Student: A threonine stands out in this site, on a loop of the target that runs glutamate, serine, glycine, threonine. The target is a YciI family protein from Alphaproteobacteria: MLFAVTLLDRPGADALRDATSAAHRDFVAAHAARMLLGGPLTDESGTRNIGSLIILEARTEAEARALLTEEPYCKAGVFEQVILRPFRPVLHNPELI

The starting design is a 92-residue minibinder: SVEARARLREEGARGYEELKAAGFDYSRIRRIVRRQTLRLMRAGGDPDDDAQLERLVAETIEAIAEEMGALSDDERRALAPLIAILAKNLFD

Predicted starting complex, target first:
């Protein structure tokens, strides 16, 4: 089952995100097989990462949320808002990546 | 360091504003940066290694010049910190 997850940084999260980035990279590598699509949300310039958007595979919503509680940015308190909903993929255009 | 990254982010943002004012196709710049950064990632590169990052920046500036047209010294100066922070952010 797929879930669309939008994670929005709290104000002033840049330093905490920078300090946590290595652990986050390790976590993403360990779980990459269950991520259909993922990447940072950015400001207009792209010079600041201000959130994340992922399409995550899990059996249930509870399993998806349990995985997020282990994610280093989530554990460190980077995000002020997490929006998680079931997702049905319909359109796919890989040429845009 | 966290402080060094914050300074680079500010320098990169200034570079963005200069290139935007000069009318550059910023989405194309981001695609070229992403492509070059992924090559480094696949080779096992480390964005926190200054020598690797400097090489990536130089190579990416040359790729932009080749694909988008010749660059002035001011444009190269604006691009350098911008490419560096965009590349580091892609590892996040």

Tutor: That loop and a nearby target helix face the binder. Every structure and every shift in binding here is computed, with no measurement to confirm it.

Student: What does N89D do in the binder's fourth helix?

Tutor: It comes out far behind the starting design in the prediction. Asn89 hydrogen-bonds to the backbone of the target's Gly46 and Thr47, and its own backbone bonds to the target's Asn49. With aspartate, no reliable complex emerges. The shape is similar, but aspartate cannot donate hydrogen bonds as an amide does, which may be the problem.

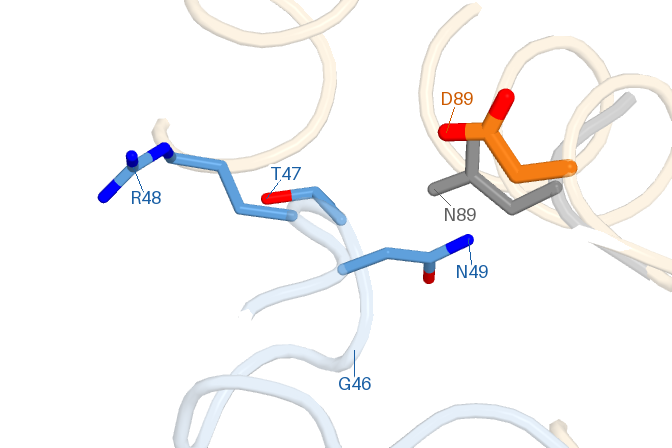
N89D beside the target's Gly46 to Asn49, with the old side chain gray, the new one orange and target residues blue. In every panel, a dashed line is a polar contact in that particular model; some don't hold up in repeat predictions, and the text doesn't count them.

Student: How about Y16K together with F91H?

Tutor: Predicted affinity falls sharply. Tyr16, in the first helix, bonds to the target's Glu44 and rests against Ser45, while Phe91, in the fourth, only grazes the target's Arg25. The new design has no dependable placement, and neither replacement can be blamed separately.

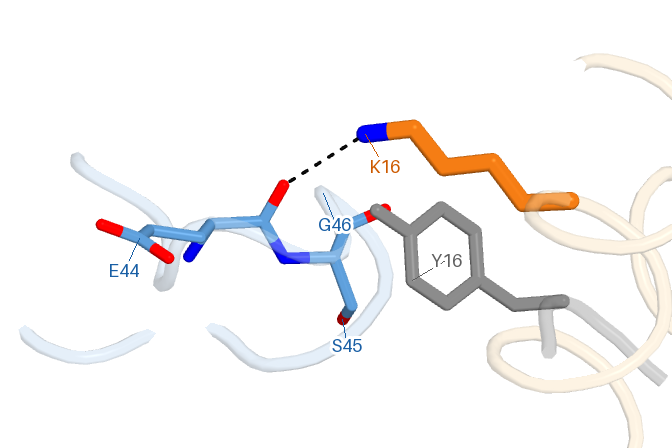
Y16K near the target's Glu44, Ser45 and Gly46.

Student: And Y16D alone?

Tutor: That is predicted to be strongly deleterious, again with an uncertain binding position. Aspartate, like lysine, lacks the ring that lies against the target's Ser45, and it may also repel Glu44.

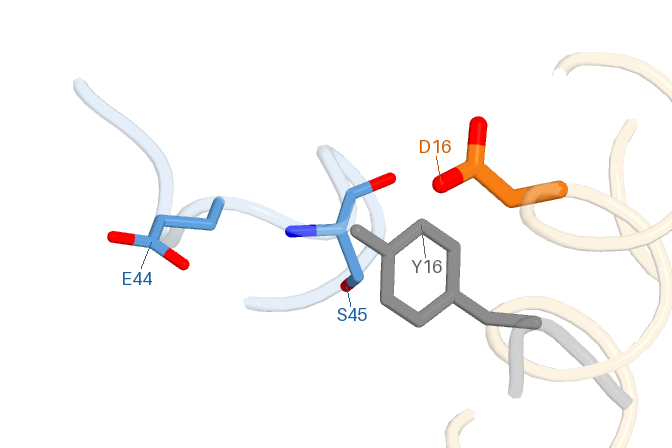
Y16D with the target's Glu44 and Ser45.

Student: What happens with R9S, in the first helix?

Tutor: It scores below the starting design. Arg9 lies against the target's Asp14, Thr47 and Arg48 and forms a salt bridge with Asp18. Serine hydrogen-bonds to Thr47 but gives up the rest, and the binder's Asn89 loses its bond to the target's Gly46. The new bonds apparently cannot repay the lost reach and charge.

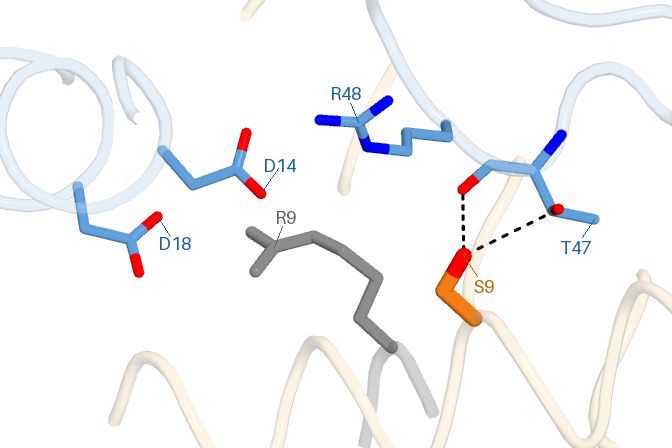
R9S among the target's Asp14, Asp18, Thr47 and Arg48.

Student: What about N89Y?

Tutor: It is expected to hurt badly. The asparagine's bonds to the target loop disappear, and tyrosine makes no lasting contact. Its ring probably cannot occupy the place of a small amide.

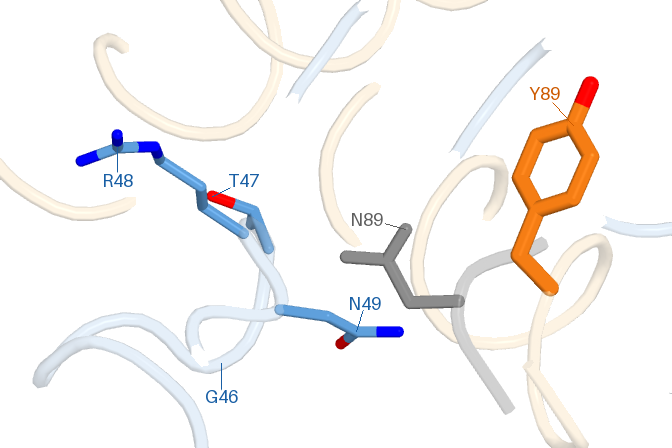
N89Y beside the target's Gly46, Thr47, Arg48 and Asn49.

Student: And D92Q, at the binder's very end?

Tutor: It comes out ahead in the prediction and becomes the current lead. Asp92 has a salt bridge with the target's Arg25 and a backbone bond to His24. Gln92 instead lies along the target's Arg17, bonds to it through the backbone, and hydrogen-bonds to Asp18 and Asn49. Meanwhile the binder's Asp46 takes over the pairing with Arg25. A neutral amide plausibly suits this spot because it can approach acidic and basic groups alike.

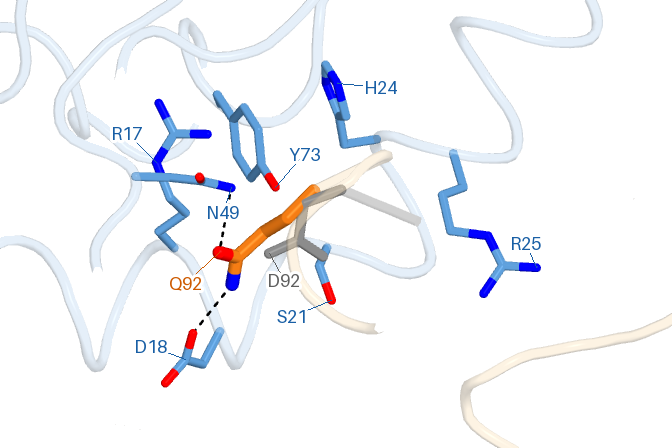
D92Q among target residues including Arg17, Asp18, His24, Arg25 and Asn49.

Student: With Gln92 in place, what do V2N and I85L do together?

Tutor: The design scores far below the current lead. Val2, in the first helix, nestles against the target's Ala15, Asp18 and Ala19, which asparagine hardly reaches. In the fourth helix, leucine touches the target's Thr47 as Ile85 does, but the binder's Arg9 loses its contact there. Either replacement could be responsible.

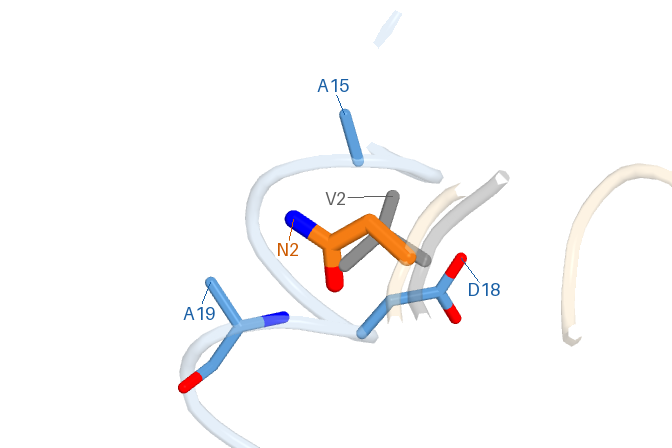
V2N facing the target's Ala15, Asp18 and Ala19.

Student: What about L86R with Q92D?

Tutor: Predicted affinity falls. Arginine keeps Leu86's contact with the target's Gly46 and adds a bond to the Ser45 backbone. Asp92 returns to the target's His24 and Arg25 and bonds to Ser21, abandoning Arg17, Asp18 and Asn49. Undoing the earlier gain could explain the drop, so the arginine's own effect is unclear.

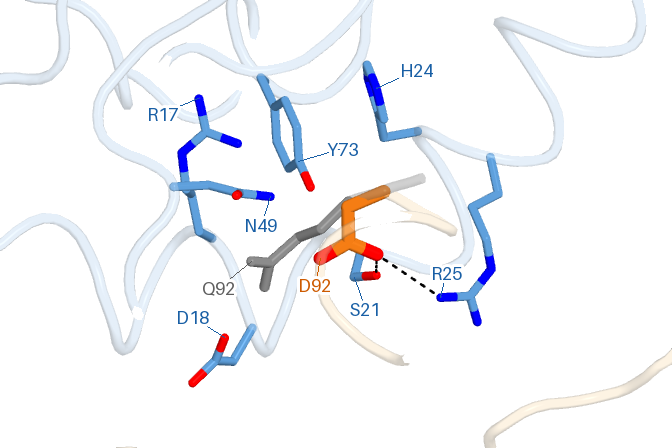
Q92D among target residues including Arg17, Asp18, Ser21, His24, Arg25 and Asn49.

Student: And L82I, in the fourth helix?

Tutor: It is predicted to be about neutral, so the current lead stays. Leu82 only brushes the target's Ser45 and Thr47, and isoleucine has no persistent contact. There seems to be little to lose here.

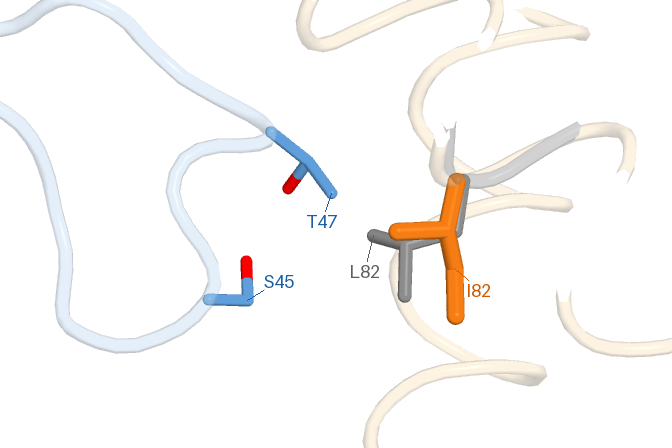
L82I near the target's Ser45 and Thr47.

Student: How does R34F fare, in the second helix?

Tutor: It is predicted to be beneficial and joins Gln92 in the current lead. Both side chains lean on the target's last residue, Ile97, and a nonpolar ring is plausibly the better partner for isoleucine. Elsewhere, the backbone of Gln92 gains a bond to the target's Tyr73, while the binder's Tyr16 lets go of Glu44 and its Asp46 of Arg25. Those two links therefore look dispensable.

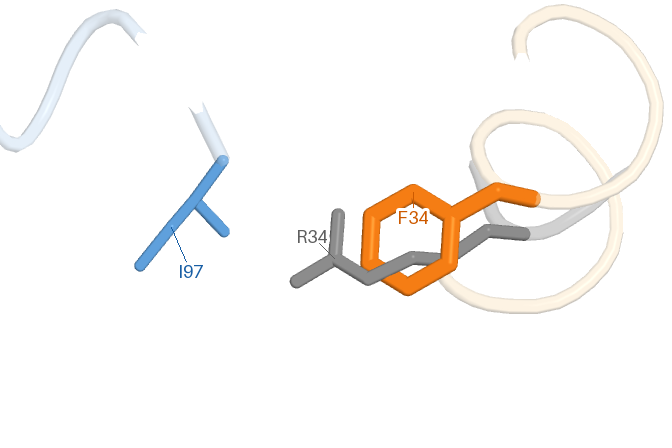
R34F against the target's Ile97.

Student: What about R5T and R9M, both in the first helix?

Tutor: Together they come out far behind in the prediction. In the current lead, both arginines form salt bridges with the target's Asp18. Threonine still touches and hydrogen-bonds to Asp18, but methionine merely skims Asp14 and Thr47. Removing both positive charges from this acidic patch is a likely cause, though their shares cannot be separated.

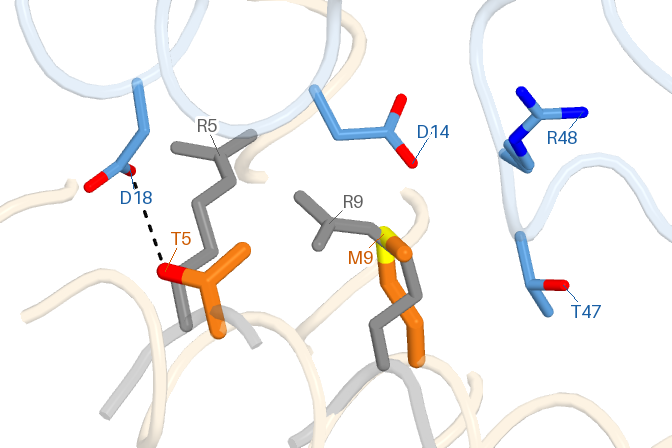
R9M and R5T near the target's Asp14, Asp18, Thr47 and Arg48.

Student: And I85M?

Tutor: Predicted affinity drops steeply. Methionine still meets the target's Thr47, while the binder's Gln92 loses its fit against Arg17 and its bond to Tyr73. Other links return, so the contacts do not fully explain the drop. Isoleucine's compact, branched shape may matter.

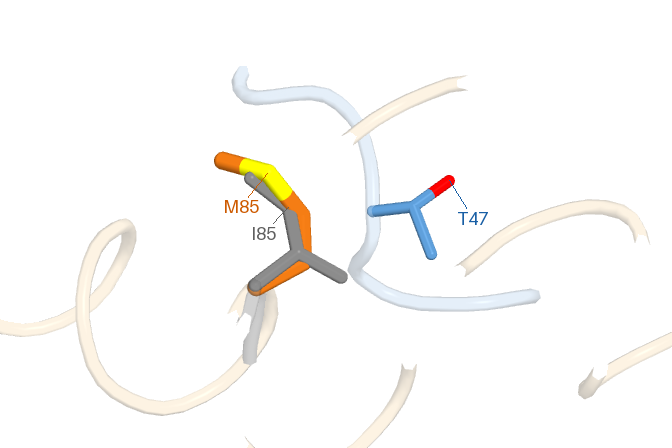
I85M against the target's Thr47.

Student: What does N89Q do?

Tutor: It scores far below the current lead. Glutamine keeps the links to the target's Thr47 and Asn49 but loses the bond to the Gly46 backbone, and the binder's Gln92 rearranges its contacts. Alongside aspartate and tyrosine, this suggests the site needs an amide of exactly asparagine's length.

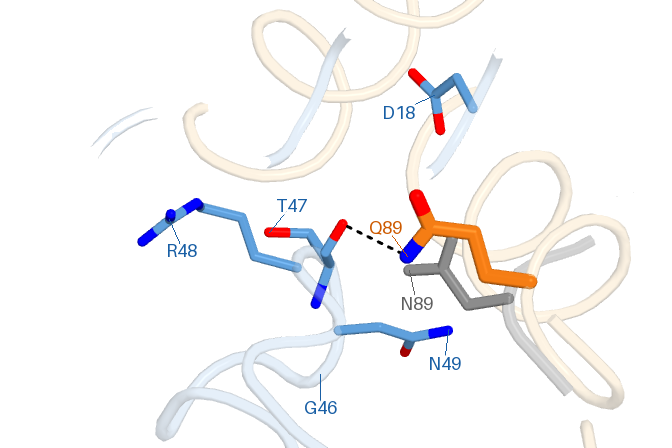
N89Q with the target's Asp18 and Gly46 to Asn49.

Student: How about R9N?

Tutor: It is expected to hurt greatly, and the binder finds no convincing position. Like serine and methionine, asparagine offers no charge to the target's Asp18. That fits a need for arginine, though it does not explain why serine's penalty is milder.

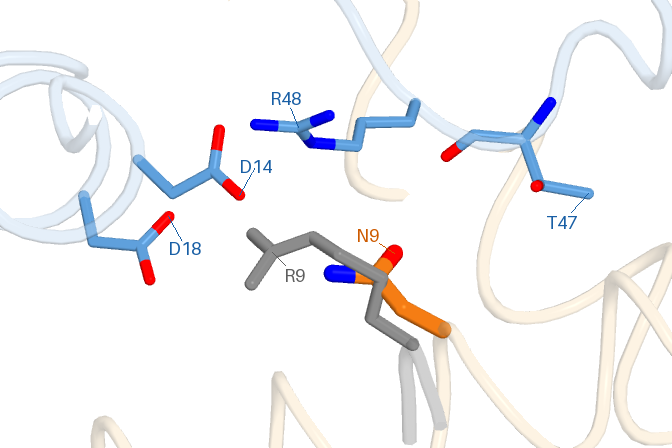
R9N among the target's Asp14, Asp18, Thr47 and Arg48.

Student: And I85Q?

Tutor: The design lands far behind in the prediction. Glutamine keeps contact with the target's Thr47 and even bonds to its backbone, but the binder's Arg9 slips off Thr47, and Gln92 loses contacts with the target's Arg17 and Tyr73. Leucine, methionine and glutamine all touch Thr47, so touching it is evidently not enough. Isoleucine may hold the surrounding arrangement in place.

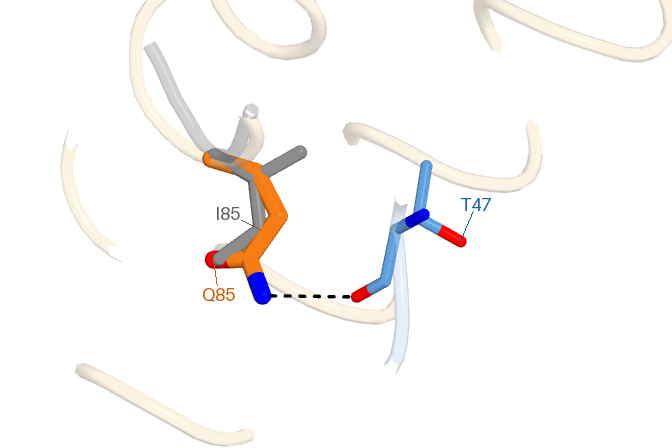
I85Q against the target's Thr47.

Student: What about G12M, in the first helix?

Tutor: It is predicted to be severely deleterious. Gly12 makes only glancing contact with the target's Thr47, and with methionine the complex cannot be modelled reliably. Glycine may be leaving room that the loop needs.

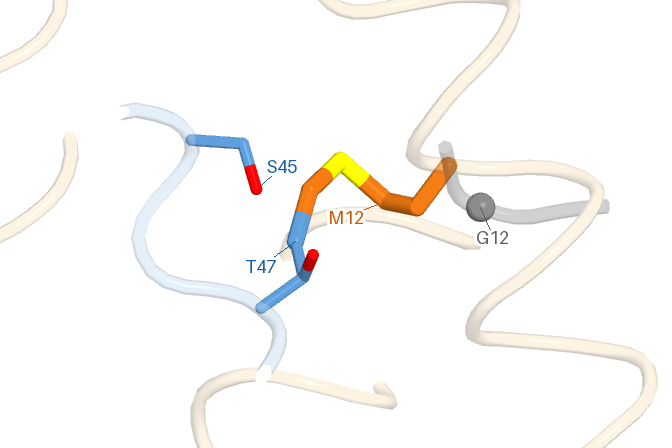
G12M near the target's Ser45 and Thr47.

Student: And A13G combined with F91N?

Tutor: That design scores above the current lead in the prediction and takes its place. Before and after, binder position 13 only grazes the target's Thr47, and position 91 its Ser21 and Arg25. The contacts do not explain the gain, and neither replacement can be credited alone.

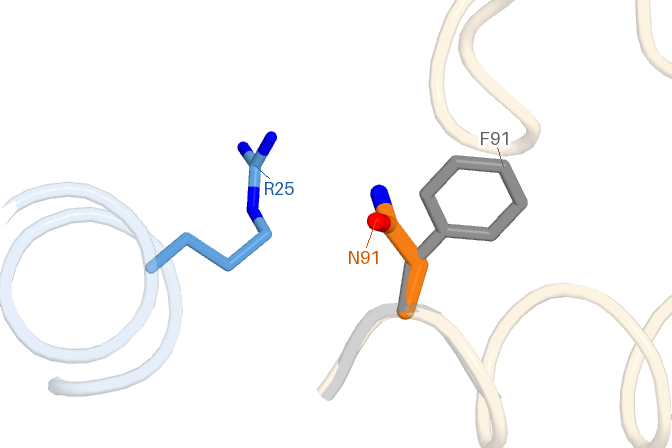
F91N near the target's Arg25.

Student: From there, what does Q92F do?

Tutor: Predicted affinity falls a long way. Phenylalanine settles against the target's Val28, Gly38, Gly39 and Pro40, leaving behind glutamine's contacts with Arg17, Asp18, Asn49 and Tyr73. As with aspartate, a different set of partners seems a poor exchange for that polar network.

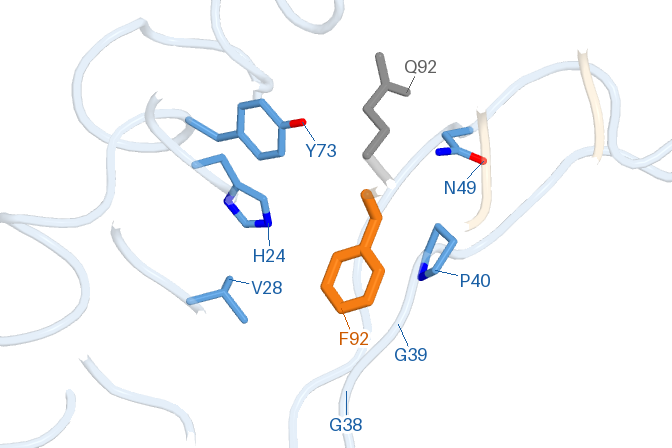
Q92F among target residues including Val28, Gly38, Gly39, Pro40, Asn49 and Tyr73.

Student: And L86F?

Tutor: It comes out behind in the prediction. Leu86 rests on the target's Gly46, while phenylalanine spreads over Ser45, Gly46 and Thr47. Broader contact brings no benefit, perhaps because a larger side chain crowds the loop.

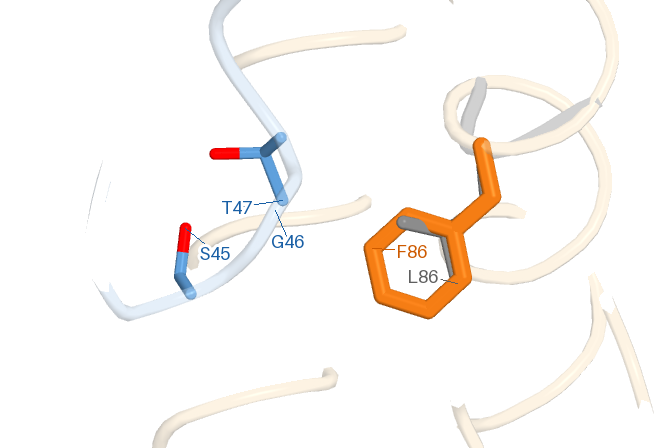
L86F over the target's Ser45, Gly46 and Thr47.

Student: Which design is best overall?

Tutor: The one carrying A13G, R34F, F91N and D92Q, which comes out far ahead of the start in the prediction and has a confidently modelled interface. Its sequence is: SVEARARLREEGGRGYEELKAAGFDYSRIRRIVFRQTLRLMRAGGDPDDDAQLERLVAETIEAIAEEMGALSDDERRALAPLIAILAKNLNQ

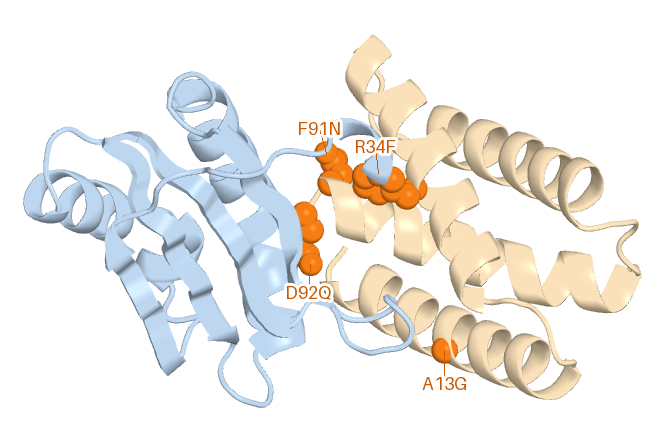
The final complex, with the target pale blue, the binder pale orange and side chains that differ from the start as orange spheres.

Student: So what does this target want from a binder?

Tutor: The predictions favor a close fit around its loop from Ser45 to Asn49. On the binder, that means Asn89 bonding to the loop's backbone, branched Ile85 against Thr47, Leu86 over Gly46, the Tyr16 ring on Ser45, and glycine leaving space at position 12. The binder's Tyr26 and Arg30 also bond to this region, but their importance is untested.

At the target's Asp18, they favor the long, positive side chain of the binder's Arg9, with Arg5 and Val2 alongside, although those two change only in paired replacements. They also favor the binder's Gln92 linking the target's helix to Asn49, and nonpolar Phe34 against the target's Ile97.

They argue against bulk at binder positions 12 and 86, an acid at 16, losing the charge at 9, aspartate or a ring at 92, and even modest changes at 85 and 89. An added hydrogen bond or a broader contact is not expected to help if it disturbs the fit already there.